# A nanobody against a fungal carrier domain

How does a binder cover greasy side chains without stranding the polar groups beside them? That is the problem on the carrier domain of nonribosomal peptide synthetase 4 from Gibberella zeae, where helices mixing hydrophobic and charged residues meet polar loops.

Target sequence: TDTTFVGQLLRKIWASVLRIPDESKLSGRSFISLGGDSIMAMQVMSRCRDHSIQLTMRDIMSGKSISDLVTLIEKEG

Starting nanobody: EVQLVESGGGLVQPGGSLRLSCAASGFTVRTYFVAWFRQAPGKEREGVSGILAEYDLTYYADSVKGRFTISSDNAKNTVYLQMNSLRPEDTAVYYCARLKGSRYEYDNPKNYDYWGKGTLVTVSS

Structure prediction before any mutation:
């Protein structure tokens, strides 16, 4: 829904791990297309878990955008 | 044990200012989304503002944007709500609460697992 922080939080986590401070550059892009690798994905997983967000390596490396991942997370919850 | 203690409420004239404090114990405010709710007599509790300090994420209800500012002092484990340009319709008991986790809807009171007892703000001419 529009009333969660999941999307905003994921953008902050991706920006931090990928070292891309301008969050507008993340829109519509996949983690891999932004230069993300499996080591970075593990960092994303760890930070997400700290906030009760469960994402797998497959989820992050699958070509999904943040919007796609938010949809996935909200179905789980 | 997790506790949230609000302070700073009082009587103020329209256009005035108040600063509310939410002192937390039993958890670190930096890593949780902590929010202010308010409840006027005869109305449902509604979300006002919230903050997740770790990632500098803030939320403001449309009715308070530009007038209220949320902040945290992580060293004091305290969240603040600076309320400026107060109006009579801001009159309510203000509560501080902790969201269960960042995946939950922040405007739904049922998603908060710990609540303070509240502090009364009265805005009256």
């Amino acid at each position: 829904t529009d009333t969660t922080f999941v999307g905003q939080l994921l953008r902050k986590i991706w920006a931090s791990v990928l070292r891309i401070p301008d969050e507008s550059k993340l829109s519509g892009r996949s983690f891999i297309s932004l230069g993300g690798d499996s080591i970075m994905a593990m960092q994303v997983m760890s930070r997400c878990r700290d906030h009760s967000i469960q994402l797998t390596m497959r989820d992050i490396m699958s070509g999904k955008s943040i919007s796609d991942l938010v949809t996935l997370i909200e179905k789980e919850g | 044990e997790v506790q949230l203690v609000e302070s700073g409420g009082g009587l103020v004239q329209p256009g005035g200012s108040l600063r509310l404090s939410c002192a937390a114990s039993g958890f670190t405010v930096r890593t949780y989304f902590v929010a202010w709710f308010r409840q006027a007599p005869g109305k449902e509790r509604e979300g006002v503002s919230g903050i997740l300090a770790e990632y500098d994420l803030t939320y403001y209800a449309d009715s308070v944007k530009g007038r209220f500012t949320i902040s945290s002092d992580n060293a004091k484990n305290t969240v603040y709500l600076q309320m400026n340009s107060l109006r009579p319709e801001d009159t309510a008991v203000y509560y501080c609460a902790r969201l269960k986790g960042s995946r939950y809807e922040y405007d739904n009171p049922k998603n908060y697992d710990y609540w303070g007892k509240g502090t009364l703000v009265t805005v009256s001419s």

All structures and binding effects here are computed, and none is measured. Numbering runs sequentially along each chain and follows no antibody scheme. Every swap is in the nanobody, and each mutant is compared with the working design, the best so far.

## CDR2 and CDR3 at the helical face

Q: What follows from E to Y at position 54 and T to I at 58 in CDR2, with R to T at 103 and Y to L at 104 in CDR3?

A: Predicted affinity falls. Originally, binder E54 hydrogen-bonds to target H51 and binder R103 to the backbone of target I73, while the other two hardly reach the target. The mutant has no reliable pose, so no single swap can be blamed.

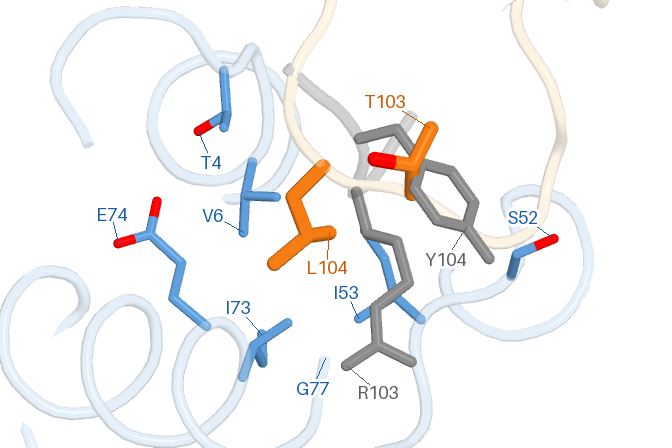
R to T at 103 and Y to L at 104, laid onto the earlier pose near target V6, S52 and I73, with old side chains gray, new ones orange and target residues blue. Each close-up shows one of several predicted models, with close polar atoms joined by dashes; some don't hold up in repeat predictions, and the text doesn't count them.

Q: What about L to I at position 57, in CDR2?

A: This is predicted to weaken binding. The leucine rests against target Q8, L9 and K12. Isoleucine branches closer to the backbone and may fit differently, but the pose is too uncertain to tell.

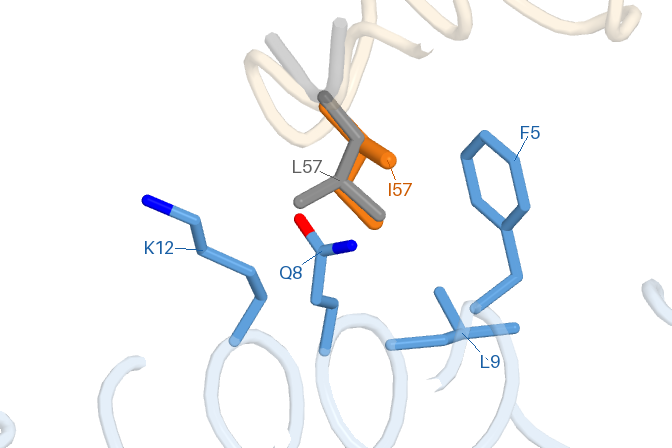
L to I at 57, beside target F5, Q8, L9 and K12.

Q: Suppose L to I at position 57 comes with Y to W at 55, Y to W at 106 and D to S at 107?

A: The combination is predicted to stabilize the complex, and it becomes the working design. Binder W55 keeps the tyrosine's contacts with target L9, K12, I13 and H51, extends to S16 and R47, and hydrogen-bonds to H51. Binder I57 adds target F5, while positions 106 and 107 lose their hold around target T3. The broader ring is a plausible contributor, though credit cannot be divided here. A swap that is unfavorable alone can evidently belong to a favorable set.

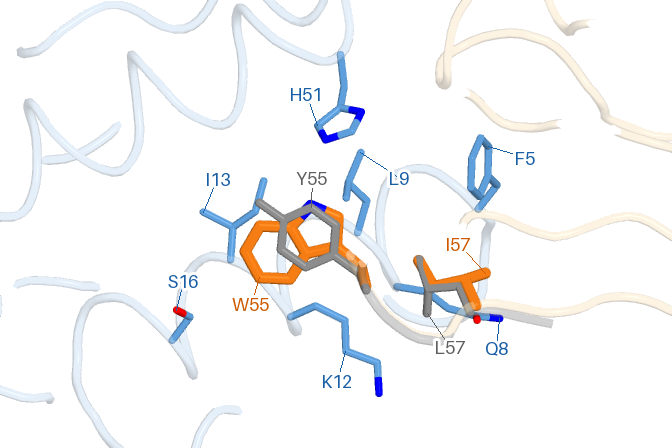
Y to W at 55 and L to I at 57, with target F5, L9, K12, I13, S16 and H51.

## The rim near target H51

Q: How does E to F at position 54 fare?

A: Predicted affinity falls sharply. Phenylalanine cannot replace the glutamate's hydrogen bond to target H51, a possible cause, although no dependable pose emerges.

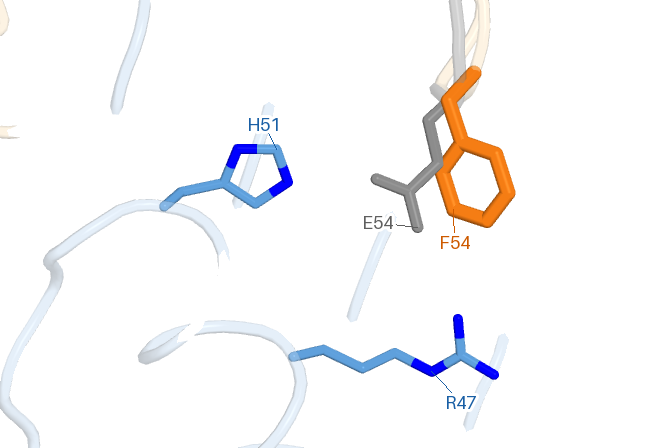
E to F at 54, near target R47 and H51.

Q: And K to I at position 100, in CDR3?

A: Predicted affinity is about unchanged, and the swap is not kept. Neither side chain steadily touches the target, and the contacts that shift elsewhere have little net effect.

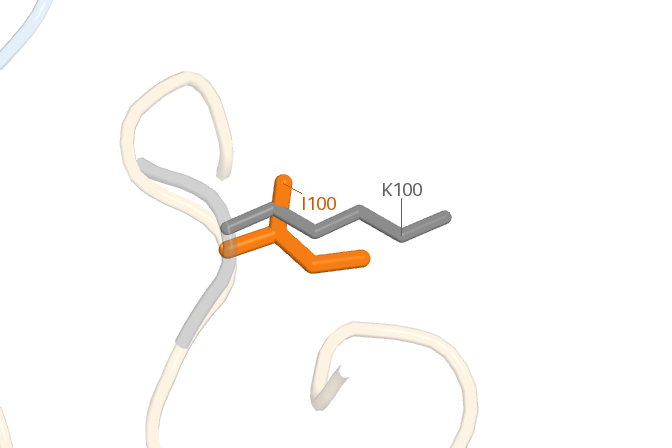
K to I at 100, with no target residue close enough to draw.

Q: What does S to Q at position 102 do?

A: It is expected to reduce affinity. The serine lies against target F5 and hydrogen-bonds to the backbone of target H51. The longer glutamine only grazes that region, perhaps because it cannot place its polar end as close in.

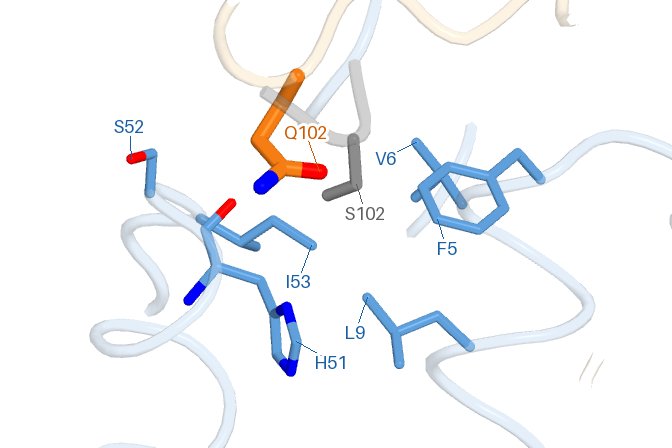
S to Q at 102, near target F5, H51, S52 and I53.

## Around target F5

Q: What of F to D at position 33 in CDR1, together with L to I at 52, I to V at 57 and S to P at 102?

A: These are predicted to destabilize the complex greatly. All four original residues touch target F5, and the mutant cannot be placed with confidence. A charge beside that ring, altered aliphatic shapes and the lost serine hydroxyl are all suspects.

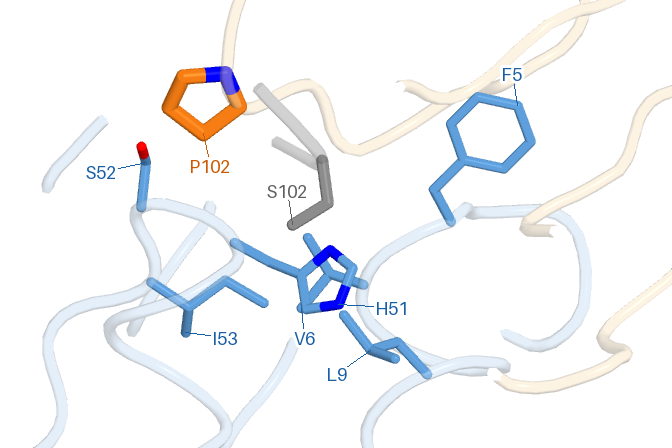
S to P at 102, near target F5, L9 and H51.

Q: What happens with only F to L at position 33?

A: Predicted affinity drops. Both side chains touch target F5, so the contacts alone do not explain it. An aromatic ring may meet that phenylalanine better than leucine does.

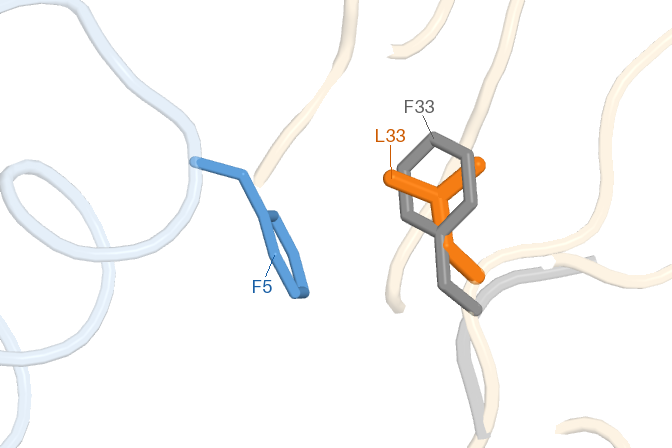
F to L at 33, beside target F5.

Q: How about L to I at position 52, S to E at 102, R to S at 103 and Y to M at 104?

A: The set is predicted to weaken binding severely. It alters binder L52 and S102, both against target F5 and H51, and binder R103, against target G77. With no trustworthy pose, the cause stays open.

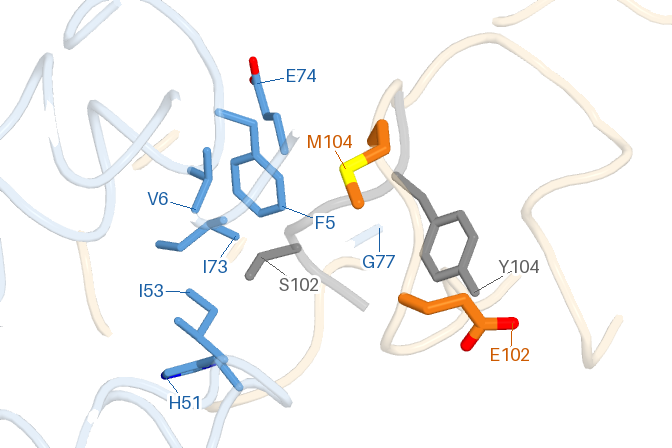
Y to M at 104 and S to E at 102, laid onto the earlier pose near target F5, V6, H51 and I53.

## The edges of the site

Q: What comes of G to R at position 101, in CDR3?

A: Predicted affinity rises, and the swap is carried forward. Glycine makes no lasting contact, whereas arginine hydrogen-bonds to the backbone of target D50. The pose also shifts: binder Y104 now lies against target F5 and pairs with its backbone, while binder S102 leaves that ring. The gain may owe as much to this rearrangement as to the arginine's own bond.

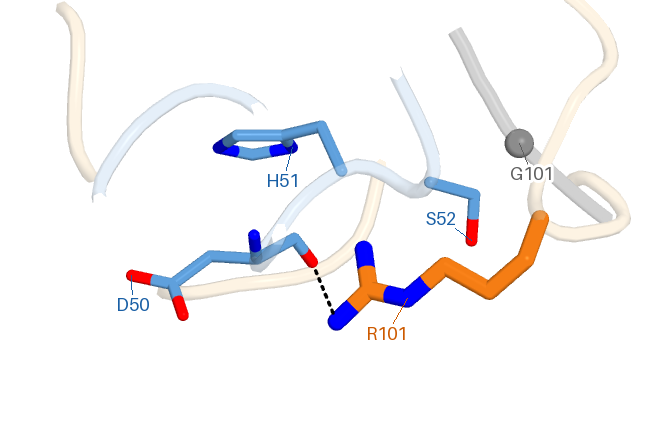
G to R at 101, near target D50, H51 and S52.

Q: And Y to H at position 59, in CDR2?

A: This is expected to enhance affinity, and H59 joins the working design. Histidine retains the contact with target F5 and the hydrogen bond to Q8, but gives up target D2 and T4. Binder I57 and W106 settle against F5, and binder E54 no longer sits close to the like-charged target D50. The smaller ring may let its neighbors fit better.

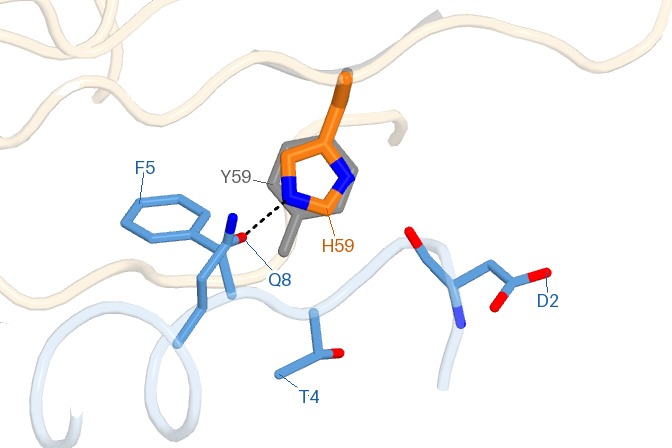
Y to H at 59, with target D2, T4, F5 and Q8.

## Side chains surrounding target H51

Q: What is the effect of Y to R at position 104?

A: It is predicted to destabilize the complex markedly. Arginine still reaches target F5, V6 and I53, but the backbone pairing with F5 and the hydrogen bond to the H51 backbone disappear. Binder I57 and W106 also leave F5. A flexible, charged chain probably suits this greasy patch less than tyrosine does.

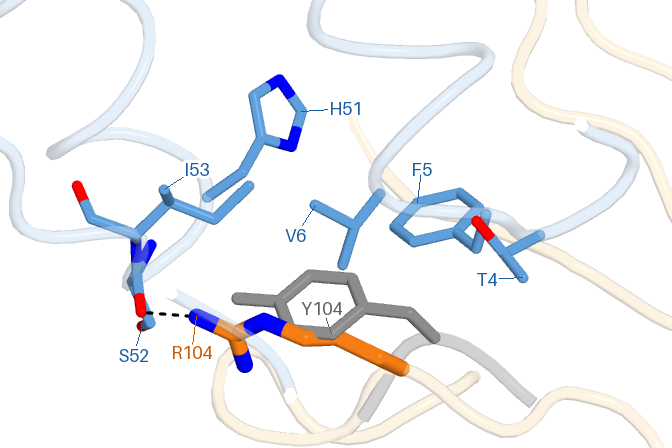
Y to R at 104, among target F5, V6, H51, S52 and I53.

Q: What if we go back, W to Y at position 55?

A: Predicted affinity falls steeply. Tyrosine covers target L9, K12, I13 and H51, but misses S16 and R47 and loses the hydrogen bond to H51. Binder Y104 and E105 lose hydrogen bonds too. This swap isolates the tryptophan and suggests that its breadth and ring NH matter.

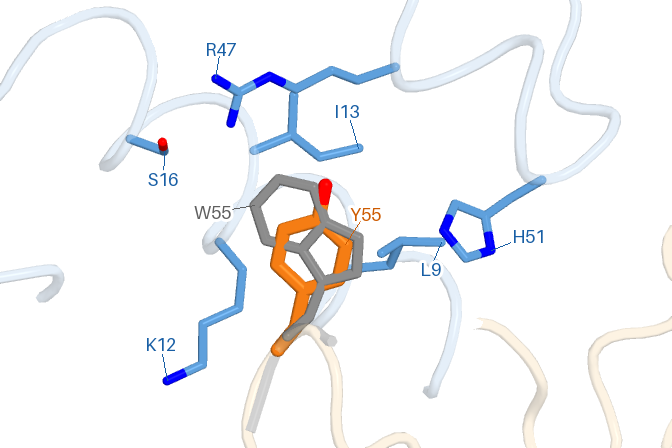
W to Y at 55, with target L9, K12, I13, S16, R47 and H51.

Q: How does L to Y at position 52 turn out?

A: It is expected to reduce affinity greatly. Leucine simply rests on target H51. Tyrosine adds target F5 and a hydrogen bond to H51, but binder E54 loses its own bond to that histidine. The new contacts may come at the price of crowding out a better partner.

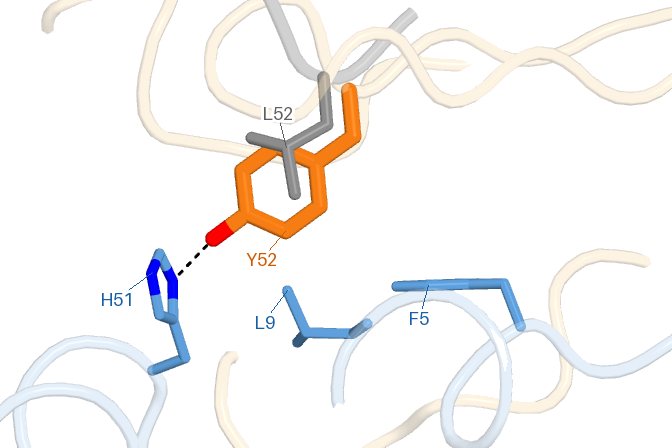
L to Y at 52, near target F5, L9 and H51.

## The CDR loops along the target's first helix

Q: What follows from H to Q at position 59, R to F at 103, Y to H at 104 and W to Y at 106?

A: Predicted affinity is far lower. Binder Q59 loses the hydrogen bond to target Q8, H104 lets go of target F5, and Y106 loses the backbone pairing with target T3. Position 103 stays marginal. The grip around F5 loosens in several places, with no swap singled out.

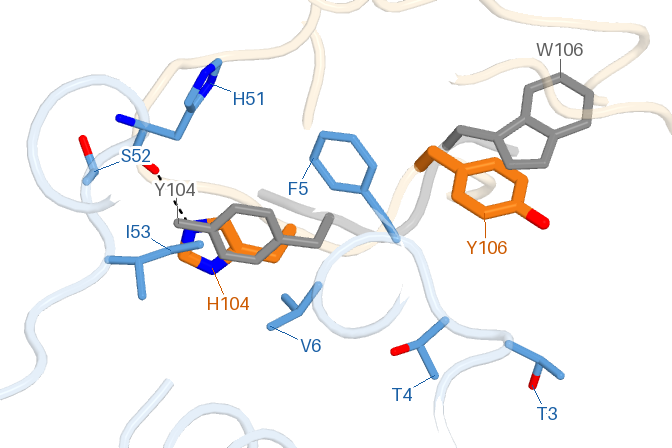
Y to H at 104 and W to Y at 106, near target T3, F5, V6 and I53.

Q: And L to M at position 52, S to L at 102, R to S at 103 and E to D at 105?

A: Together they are predicted to weaken binding substantially. Binder M52 still touches target H51, and S103 remains peripheral. Binder L102 moves onto target F5, L9 and H51 and pairs with the F5 backbone, a bond that binder Y104 loses. The shorter D105 drops the hydrogen bond to target T3, and binder H59 drops its bond to Q8. The leucine's gains apparently do not cover the losses.

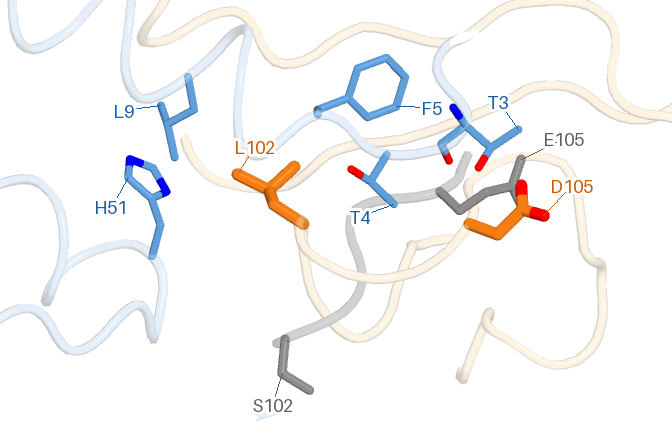
S to L at 102 and E to D at 105, with the old binder laid onto the new pose near target T3, F5, L9 and H51.

Q: What does I to Q at position 57 do?

A: Predicted affinity plunges. Isoleucine nestles among target F5, Q8, L9 and K12, where a polar amide would plausibly be ill at ease. No convincing pose is available to check this.

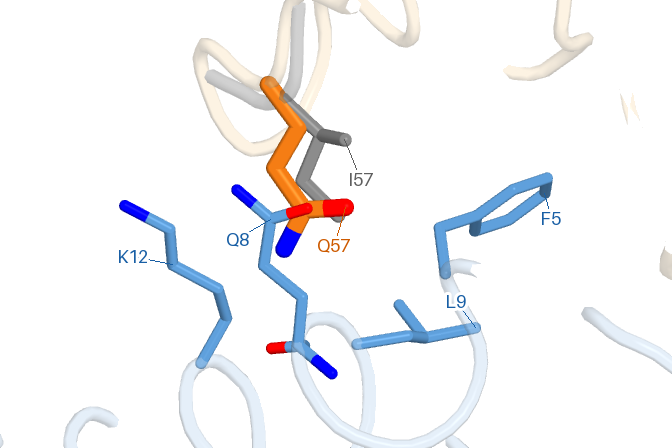
I to Q at 57, laid onto the earlier pose beside target F5, Q8, L9 and K12.

Q: What about L to P at position 52?

A: This is predicted to destabilize the complex severely. Leucine contacts target H51. Proline is shorter and lacks a backbone NH, so it could distort CDR2, but the mutant's placement is unresolved.

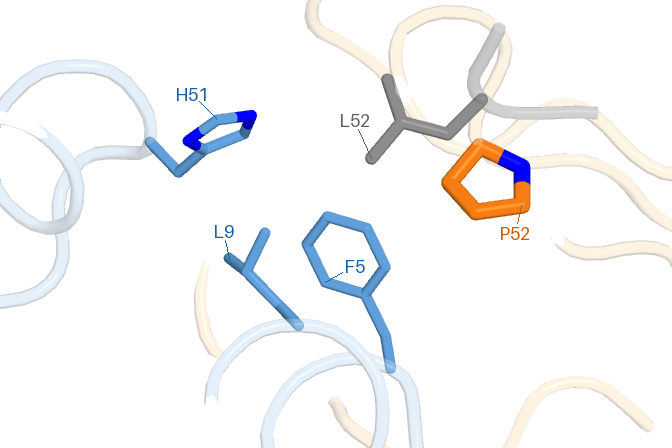
L to P at 52, near target F5, L9 and H51.

Q: What comes of F to W at position 33, W to Y at 55, H to Y at 59 and Y to K at 104?

A: The mutant is expected to reduce affinity considerably. Binder W33 still meets target F5, and Y59 regains target D2 and T4. Binder K104 keeps most of the tyrosine's contacts but loses the bond to target S52, while Y55 gives up target S16, R47 and H51. Reversing position 55 alone is already costly, so the other swaps are hard to judge.

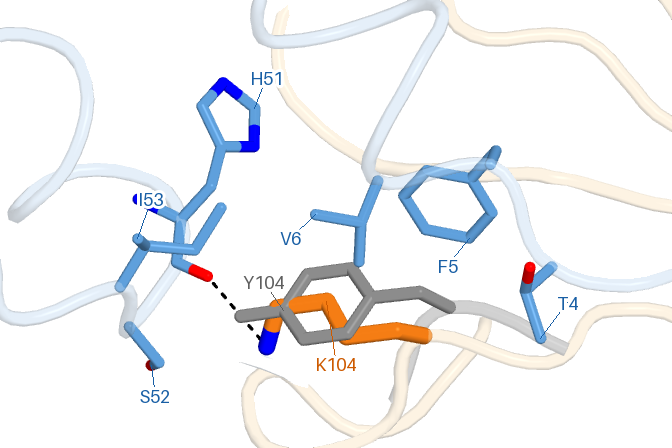
Y to K at 104, among target F5, V6, H51 and I53.

## What this target wants

The best design carries W55, I57, H59, R101, W106 and S107. Its predicted affinity is far above that of the start, and its interface is modelled with confidence.

Final nanobody: EVQLVESGGGLVQPGGSLRLSCAASGFTVRTYFVAWFRQAPGKEREGVSGILAEWDITHYADSVKGRFTISSDNAKNTVYLQMNSLRPEDTAVYYCARLKRSRYEWSNPKNYDYWGKGTLVTVSS

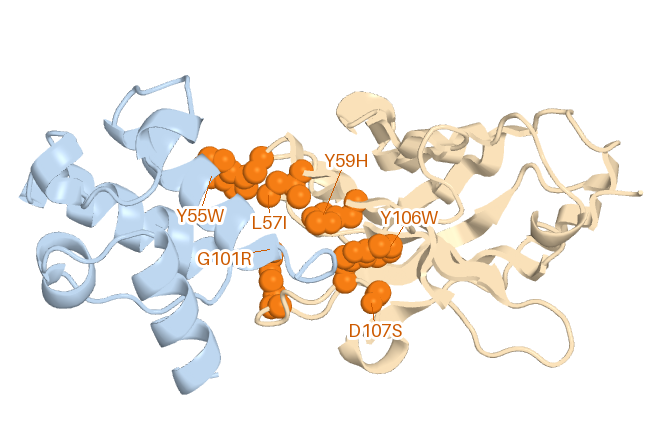
The final complex, with the target pale blue, the binder pale orange and side chains that differ from the start as orange spheres.

The predictions favor surrounding target F5 with rings and aliphatic side chains, here binder F33, I57, H59, L99, Y104 and W106. They favor tryptophan at 55, spanning target L9 to S16 and reaching R47, and a compact leucine at 52 that leaves target H51 free to hydrogen-bond with binder E54 and W55.

Polar anchors complete the interface: binder H59 bonds to target Q8, E105 and W106 to T3, and Y104 to the backbone of F5, H51 and S52. Arginine is preferred to glycine at 101, although its bond to target D50 is not among the final contacts.

The predictions argue against tyrosine or proline at 52, phenylalanine at 54, leucine at 33, glutamine at 57 or 102, and arginine at 104. They also discourage adding a contact at the expense of a neighbor's hydrogen bond.